A serine at the start of a helix, between an aspartate and a strip of hydrophobic side chains, marks the site considered here on D-alanine--poly(phosphoribitol) ligase subunit 2 from Actinomycetes. The binder is an antibody Fv. All structures are modelled, and every effect on binding comes from calculation rather than experiment.

Target sequence: MSAAAVHDRVREFVLDSLLLGDADRMPADDDSLLESGVIDSTGILELIEFLEEAFGVHVADDETVPGNLDGINRVVAYVARKQS

Starting antibody: VH: QVQLVQSGAEVKKPGSSVKVSCKASGGRFNIFEMSWVRQAPGQGLEWMGWIFAFFGKTNYAQKFQGRVIITADESSNTAYMELNSLKSEDTAVYYCAKIYVIRTRTGNRRGRLIEEIWGQGTMVTVSS VL: DIVLTQTPLSLPVSLGDQASISCRSSQSLLDSDGNNLLHWYLQKPGQSPKLLIYKASNRQSGVPDRFSGSGSGTDFTLKISRVEAEDLGVYFCSQSLYPYTSTFGAGTKLELK

A model of the two together, with the target as the first chain:
């Protein structure tokens, strides 16, 4: 899947599942999801489930770190590294 | 099923410090949100503070600000609560509790906490 | 700060009685989504608290249907339709209206007459 297609799907997840459609709260791609108030522990679990279902990747426990998951661009880069 | 196992009872002198551990099993510890709550003998429950292990972010009850330090060690799946400058009033059972975060429909997911699963408690006695 | 006031502080019962425990909040616990952020715990002697009811009226998994919660805003009630021996202990209400905080009522001891 292309990086642009991954990016579009991640943004759609953030809008629909984390923000429940509130586009005015959409963070910038480099913004922290935590500092923006978008995500909590439940949201991180939902994000992991989404990544595994949507992109067929496995998110290992040692990969559940802010450098991989705390931002739209971080997530997109992480998925790119996990895809063969 | 998440399980929380705490360190054993401690006897401390006034002015010293105590560090209580809480080891988690089951689930993804590094994304746990955890509260620390204490209960003096014959008294009610007193919330001390909270940690989101994923970010290392903490929030402390105002009463304990400056005396409590809550930390997490992902490599051992263990959270810690350290209470400094102990007084006899600090004699209590200390609990860790895994938090369930209540989701809002407005997309604001911040920090509405339910202490869902509790450790067994750690008795800390402060006496001369 | 939000103050939770429980009444009564002690509730003597016989097995099979109905029991009713009140929790009053110094301010409304109703959030903008229509949820009442008031929760109930049971603590048996020598044990940690266990969650019974969340968001005023929802039973936690594994809690018998003889437990029910009701109320809105500032006034909340926990009812036990037929008290059993395993129900004895101290009941706490708690609130989580404000982010990253929690507070607890003083407790109600449910005990045999």
């Amino acid at each position: 899947m292309s990086a642009a297609a991954v990016h579009d799907r991640v943004r759609e997840f953030v809008l629909d599942s984390l923000l429940l459609g509130d586009a005015d709260r959409m963070p910038a791609d480099d913004d922290s999801l935590l500092e923006s108030g978008v995500i909590d522990s439940t949201g991180i679990l939902e994000l992991i489930e989404f990544l595994e279902e949507a992109f067929g990747v496995h998110v290992a426990d040692d990969e559940t770190v802010p450098g991989n998951l705390d931002g739209i661009n971080r997530v997109v880069a992480y998925v790119a590294r996990k895809q063969s | 099923q998440v399980q929380l196992v705490q360190s054993g009872a401690e006897v401390k002198k006034p002015g010293s410090s105590v560090k209580v551990s809480c080891k988690a099993s089951g689930g993804r510890f590094n994304i746990f949100e955890m509260s620390w709550v204490r209960q003096a003998p014959g008294q009610g429950l007193e919330w001390m503070g909270w940690i989101f292990a994923f970010f290392g972010k903490t929030n402390y009850a105002q009463k304990f600000q400056g005396r409590v330090i809550i930390t997490a060690d992902e490599s051992s799946n263990t959270a810690y609560m350290e209470l400094n400058s102990l007084k006899s009033e600090d004699t209590a059972v200390y609990y860790c509790a895994k938090i369930y975060v209540i989701r809002t429909r407005t997309g604001n997911r911040r920090g509405r906490l339910i202490e869902e699963i509790w450790g067994q408690g750690t008795m800390v006695t402060v006496s001369s | 700060d939000i103050v939770l006031t429980q009444t009564p502080l002690s509730l003597p019962v016989s097995l099979g009685d109905q029991a009713s425990i009140s929790c009053r909040s110094s301010q409304s616990l109703l959030d903008s989504d229509g949820n009442n952020l008031l929760h109930w715990y049971l603590q048996k002697p020598g044990q940690s608290p266990k969650l019974l009811i969340y968001k005023a009226s929802n039973r936690q998994s594994g809690v018998p249907d003889r437990f029910s919660g009701s109320g809105s805003g500032t006034d909340f009630t926990l009812k036990i339709s037929r008290v059993e021996a395993e129900d004895l202990g101290v009941y706490f209400c708690s609130q989580s209206l404000y982010p990253y905080t929690s507070t607890f009522g003083a407790g109600t001891k449910l005990e045999l007459k």

Numbering is sequential along each chain. Every change falls in the heavy chain, whose residues are labelled heavy; unlabelled residues are the target's. Each variant is built on, and compared with, the best design so far, called the template.

At the start, that serine, Ser41, forms a hydrogen bond with heavy Glu33. Also in CDR-H1, heavy Arg28 pairs with Asp61, heavy Asn30 bonds to Thr64, and heavy Ile31 rests against Ile44 and Leu45. In CDR-H2, heavy Phe52, Phe54 and Phe55 cover a surface that includes Leu34, Ile44 and Pro66. From CDR-H3, heavy Val101 meets Asp40 and heavy Arg103 pairs with Glu46.

Introduced into the starting design, I99A+R109G is predicted to boost binding. Both positions lie in CDR-H3. Heavy residue 99 makes no lasting target contact in either form, and heavy Arg109 only grazes Gly37, Ile39 and Asp40, a contact that glycine gives up. The contacts do not explain the gain, though smaller side chains may let the loop settle more easily. This variant becomes the template.

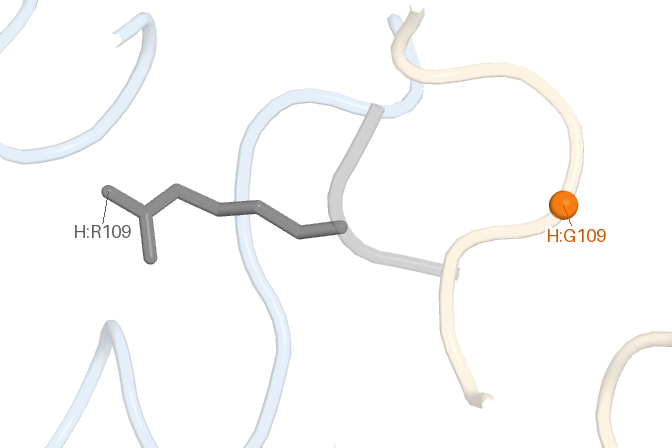
Heavy R109G, with the old binder laid onto the new pose and no target residue near enough to draw; close-ups show old side chains in gray, new ones in orange and target residues in blue. Each close-up shows one of several predicted models, with close polar atoms joined by dashes; the discussion ignores those that don't recur across predictions.

For the N30R+E33R variant, predicted binding persists essentially unchanged. Heavy Arg30 keeps the asparagine's hydrogen bond to the Asp61 backbone and also lies against that residue, while heavy Arg33 loses the glutamate's hydrogen bonds to Ser41. A gain at one position may offset a loss at the other. The template stays.

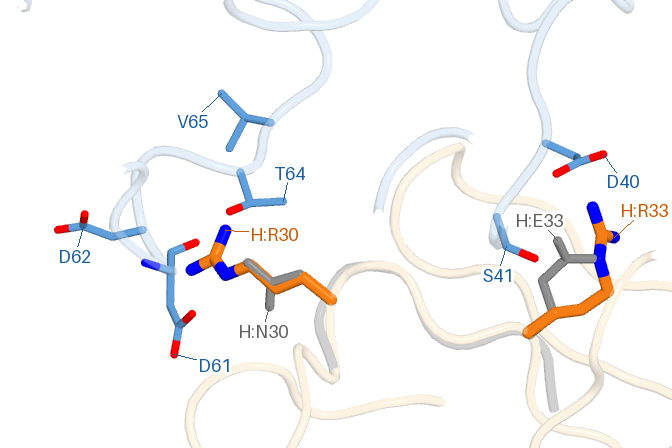
Heavy N30R+E33R, with target Asp40, Ser41, Asp61 and Thr64.

Against the target, E33F+F55L performs worse than the template in the calculation. Heavy Phe33 still touches Ser41 but cannot hydrogen-bond to it. Heavy Leu55 retains Leu34, yet misses Ile44, Pro66 and Asp70, which the larger ring reached. Either the polar loss or the reduced coverage could be responsible, and neither change is kept.

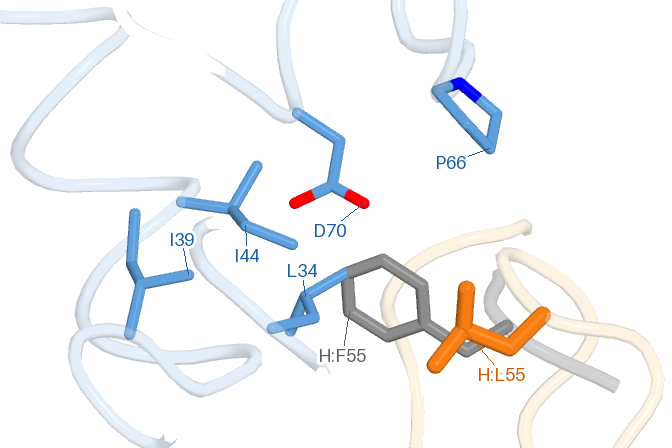
Heavy F55L, with target Leu34, Ile44, Pro66 and Asp70.

As a variant of the template, R28G+F54L+F55Y is expected to be a much weaker binder. Heavy Arg28 had lain along Ile48, formed salt bridges with Glu52 and Asp61, and bonded to Thr64 and the Val59 backbone; glycine offers none of this. Heavy Leu54 keeps Val65 and Pro66 but loses Ile44 and Thr64. A new hydrogen bond from heavy Tyr55 to Asp70 apparently cannot compensate.

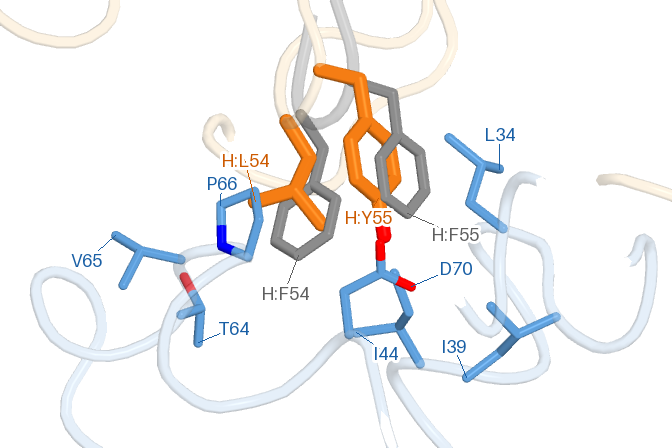
Heavy F55Y and F54L, with target Leu34, Ile44, Val65, Pro66 and Asp70.

Computationally, the binder carrying Y100E+R105L compares favorably with the template. Heavy residue 100 just brushes Thr42, as tyrosine or glutamate. Heavy Leu105 preserves a main-chain hydrogen bond to Arg25 and adds hydrophobic contact with Leu20. Removing a positive charge near Arg25 may also help, although the changes are not tested separately. Both are carried forward.

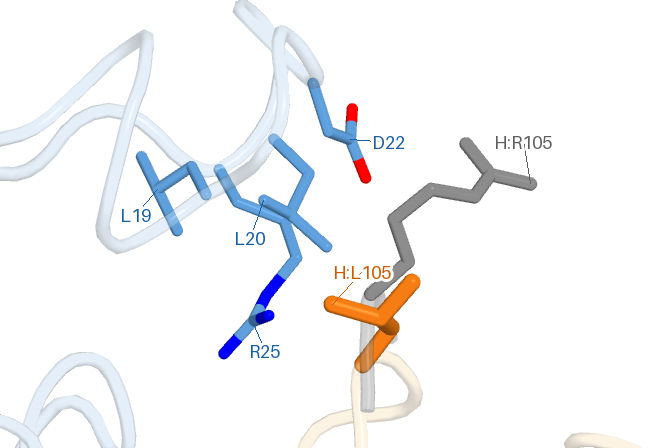
Heavy R105L, with target Leu19, Leu20, Asp22 and Arg25.

The R28H+F54Y variant is predicted to be a far worse binder. Heavy His28, shorter than arginine and usually neutral, holds only a hydrogen bond to Asp61 in place of the former network. Heavy Tyr54 keeps most of the phenylalanine's contacts but loses Leu34. The lost salt bridges offer one explanation, and a hydroxyl in largely nonpolar surroundings another.

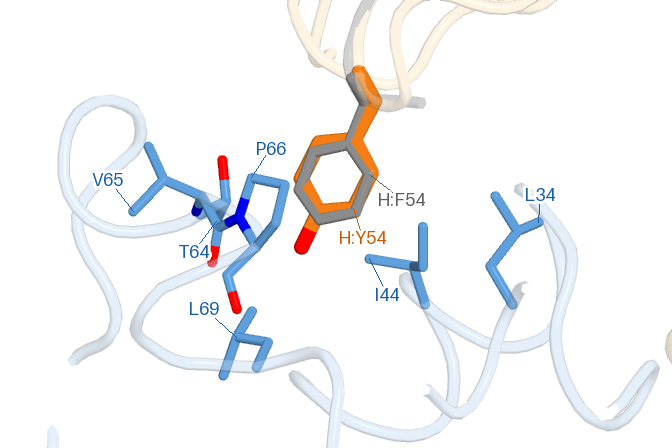
Heavy F54Y, with target Leu34, Ile44, Thr64, Val65 and Pro66.

Swapped into the template, R103S+L105Y+R110Y impairs modelled binding. Heavy Ser103 is too short and lacks the charge to maintain the salt bridge with Glu46, and the bond to the Ser17 backbone also goes. Heavy Tyr105 loses Leu20, and heavy Tyr110 abandons the arginine's contacts with Leu34 and Gly37. All three CDR-H3 positions loosen, so the cost cannot be assigned to one.

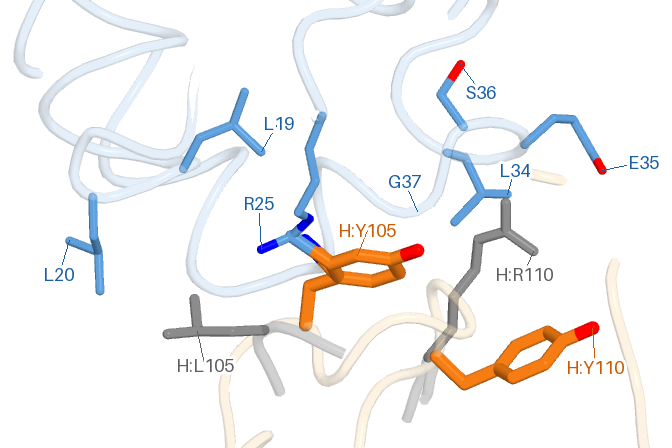
Heavy R110Y and L105Y, with target Leu20, Arg25, Leu34 and Gly37.

For I31F+F54H+L105F, computed binding deteriorates sharply. The model cannot place this variant reliably, so its new contacts are unknown. In the template, heavy Ile31 and Phe54 share Ile44, and heavy Leu105 meets Leu20. Added bulk at heavy position 31 or a polar ring at heavy position 54 could disturb this hydrophobic fit.

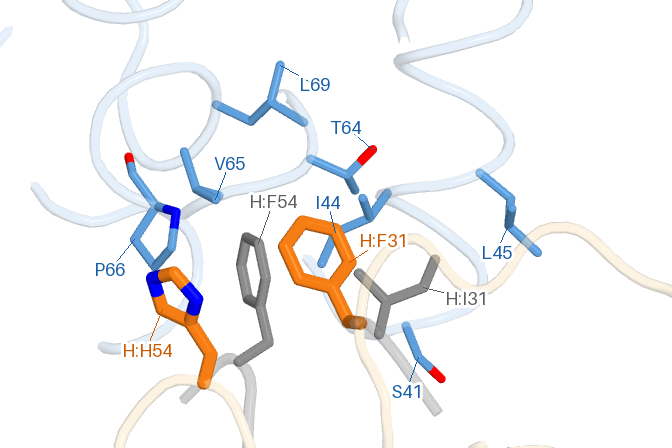
Heavy F54H and I31F, with the variant laid onto the earlier pose beside target Ile44, Leu45, Val65 and Pro66.

The R28K+E33M+F55L variant performs far worse than the template in prediction. Its position on the target is also uncertain. Lysine keeps the charge of heavy Arg28 but not the broad guanidinium group that bonds in several directions. Methionine cannot reproduce the polar grip of heavy Glu33 on Ser41, and leucine shrinks the side chain facing Leu34 and Glu35. Any of these might contribute.

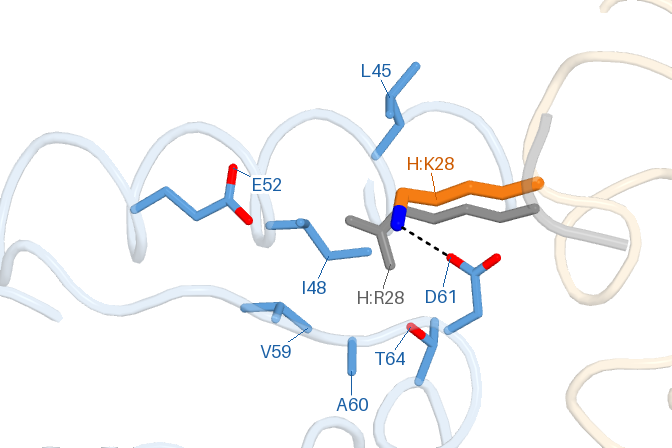
Heavy R28K, with target Ile48, Glu52, Val59, Asp61 and Thr64.

Relative to the template, F52I+V101T is expected to be a weaker binder. Heavy Phe52 had spanned Leu34 and Ser41, whereas isoleucine scarcely reaches the serine. Heavy Thr101 exchanges the valine's contact with Asp40 for a hydrogen bond to Thr42. Since a polar group must shed water to form such a bond, it may not repay the lost packing.

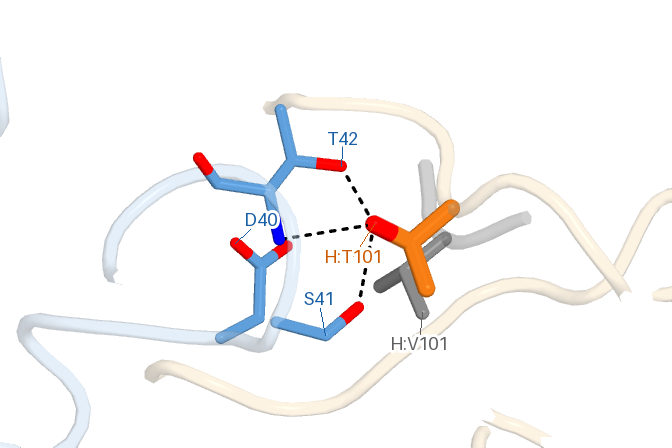
Heavy V101T, with target Asp40, Ser41 and Thr42.

In the calculation, the binder carrying N30T+F54Y+L105F compares very unfavorably with the template. Heavy Thr30 loses the asparagine's hydrogen bonds to the backbones of Asp61 and Thr64. Heavy Tyr54 gains one to the Val65 backbone but again leaves Leu34. Heavy Phe105 still meets Leu20, without the main-chain bond to Arg25. The new hydroxyl bond seems a poor exchange for those lost.

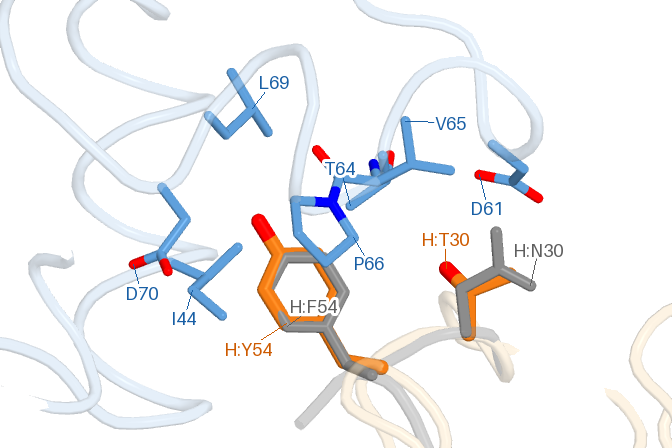
Heavy F54Y and N30T, with target Ile44, Asp61, Thr64, Val65 and Pro66.

With F52W+F54S+L105Q, the prediction is a far worse binder. Heavy Trp52 extends its coverage to Asp40 and Ile44, but heavy Ser54 leaves the surface around Val65 largely vacant and heavy Gln105 only skims Leu20. The antibody shifts, taking heavy Arg28 away from Ile48 and Thr64. A larger ring next door apparently cannot make up for these losses.

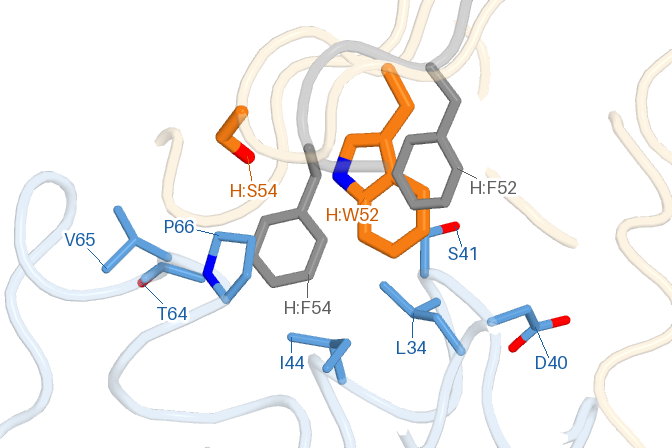
Heavy F52W and F54S, with target Leu34, Ser41, Ile44, Val65 and Pro66.

Placed in the template, I31V+F54R severely impairs predicted binding. No dependable model of the complex emerges. Valine shortens the side chain facing Ile44 and Leu45, while arginine brings a charge to the mostly hydrophobic patch covered by heavy Phe54. The latter is the more drastic change and the likelier cause, though it is not isolated.

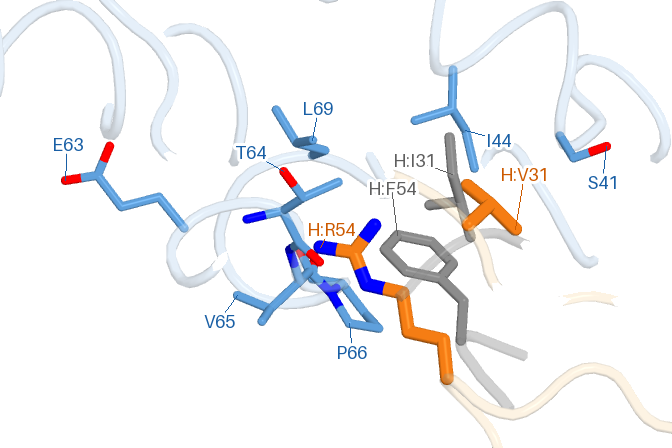
Heavy F54R and I31V, with the variant laid onto the earlier pose beside target Ile44, Thr64, Val65 and Pro66.

For T104E+T106V+L113F, modelled binding improves. None of the replaced CDR-H3 residues had a lasting target contact. Heavy Glu104 now brushes Leu20, heavy Val106 brushes Arg25, and heavy Phe113 remains clear. Elsewhere, heavy Asn30 settles against Thr64 and heavy Phe52 regains Asp40, while heavy Arg103 releases Ser17. The benefit may be indirect, through loop shape. This variant becomes the template.

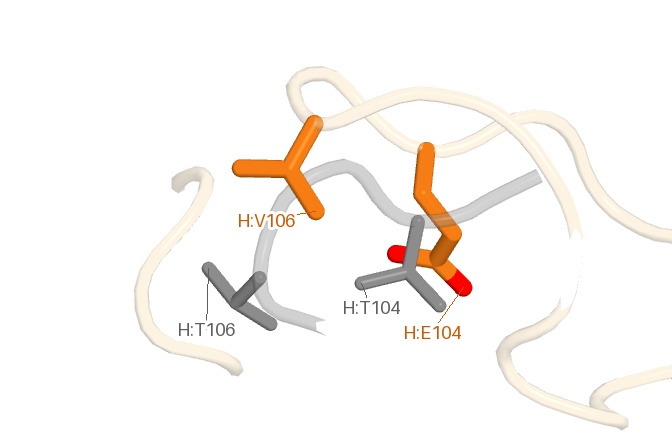
Heavy T106V and T104E, with the old binder laid onto the new pose and no target residue near enough to draw.

Against the target, R28K+N30G+F55V is computed to perform far worse than the template. Heavy Lys28 keeps Ile48 and the Asp61 salt bridge, but not the links to Glu52, Val59 and Thr64. Heavy Gly30 forfeits the asparagine's backbone contacts, and heavy Val55 hardly reaches Leu34. Charge alone does not reproduce the arginine's network, though the other losses may matter as much.

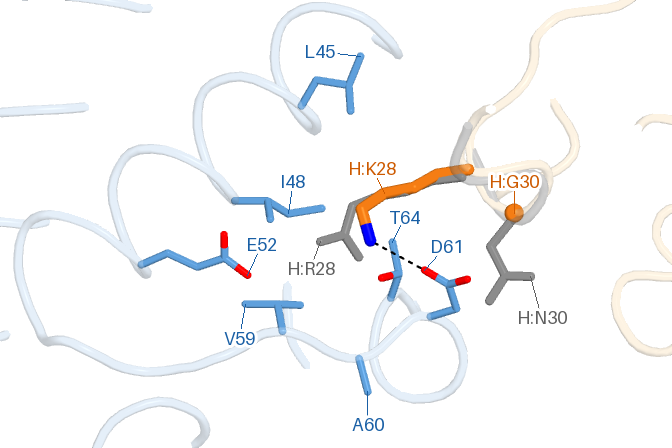
Heavy R28K and N30G, with target Ile48, Glu52, Val59, Asp61 and Thr64.

As a variant of the template, G27L+F52D+G107A is a much weaker predicted binder. Heavy Asp52 bonds to Ser41 but surrenders the ring's contacts with Leu34 and Asp40, and brings negative charge near the latter. Heavy Leu27 stays off the target, and heavy Ala107 touches it only lightly. Heavy Phe29 takes over Ile48 and Asp61 from heavy Arg28, suggesting that CDR-H1 rearranges, perhaps because the flexible heavy Gly27 is gone.

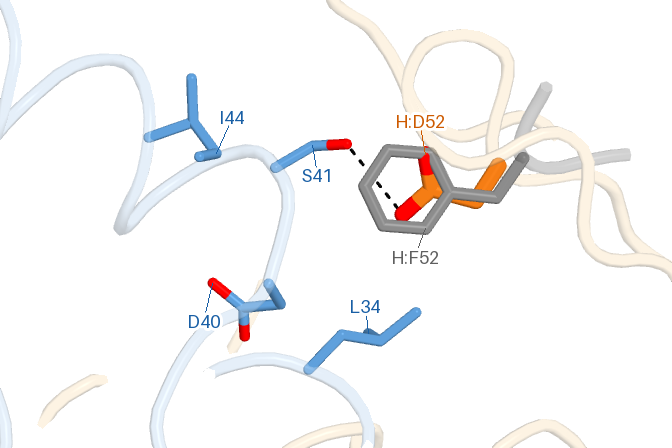
Heavy F52D, with target Leu34, Asp40, Ser41 and Ile44.

Computationally, the binder carrying N30D+F54N falls far short of the template. Heavy Asp30 bonds to Thr64 but sits close to the like charge of Asp61. Heavy Asn54, small and polar, keeps only faint contact with Thr64 and Pro66. The antibody moves, and heavy Arg28 loses Ile48, Glu52 and Val59. Repulsion and lost hydrophobic coverage plausibly act together.

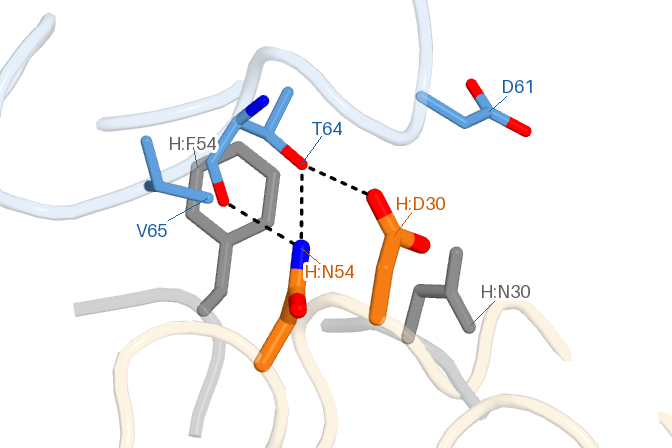
Heavy F54N and N30D, with the old binder laid onto the new pose beside target Asp61, Thr64 and Val65.

The F54Y+E100W+N108F variant is expected to bind far less well. Heavy Tyr54 retains all the phenylalanine's partners and bonds to the Val65 backbone. Heavy Trp100 loses a marginal contact with Thr42, and heavy Phe108 gains Leu18. These contacts do not explain the decline. Every variant with heavy Tyr54 fares poorly, however, which hints that burying its hydroxyl is costly.

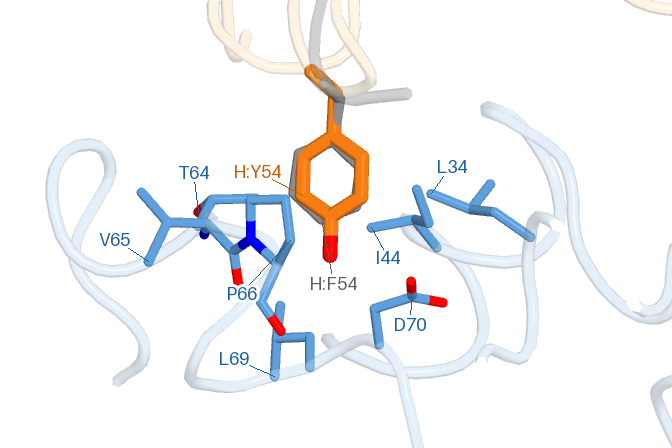
Heavy F54Y, with target Leu34, Ile44, Thr64, Val65 and Pro66.

The best design therefore carries I99A+Y100E+T104E+R105L+T106V+R109G+L113F, all in CDR-H3. Its interface is modelled with confidence, and it is predicted to bind far better than the starting antibody.

Final antibody: VH: QVQLVQSGAEVKKPGSSVKVSCKASGGRFNIFEMSWVRQAPGQGLEWMGWIFAFFGKTNYAQKFQGRVIITADESSNTAYMELNSLKSEDTAVYYCAKAEVIRELVGNGRGRFIEEIWGQGTMVTVSS VL: DIVLTQTPLSLPVSLGDQASISCRSSQSLLDSDGNNLLHWYLQKPGQSPKLLIYKASNRQSGVPDRFSGSGSGTDFTLKISRVEAEDLGVYFCSQSLYPYTSTFGAGTKLELK

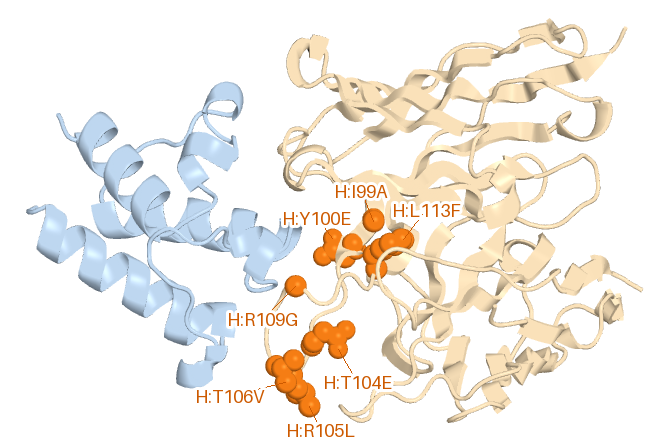
The final complex, with the target in pale blue, the binder in pale orange and side chains that differ from the start as orange spheres.

The predictions favor keeping the central contacts and varying CDR-H3 around them. They favor arginine at heavy position 28, reaching across Ile48 to Glu52 and Asp61, and phenylalanine at heavy position 54, covering Leu34, Ile44, Thr64, Val65 and Pro66. Every variant that replaces either does far worse, even with lysine or tyrosine, although always alongside other changes.

Around these, the models favor aromatic rings at heavy positions 52 and 55 against Leu34, and aliphatic side chains at heavy positions 31 and 101 against Ile44 and Asp40 respectively. Heavy Asn30 suits the backbone of Asp61 and Thr64, heavy Glu33 suits Ser41, and heavy Arg103 suits Glu46, though paired arginines at heavy positions 30 and 33 are tolerated. Leucine at heavy position 105, near Leu20, is preferred in the combinations tried.

The predictions disfavor shrinking the CDR-H2 rings or making them polar, placing an acid beside Asp40 or Asp61, and trading an established contact for a lone hydrogen bond. Although the target is acidic, the best design sheds arginines and gains glutamates, so positive charge appears to be favored chiefly where it meets a specific partner.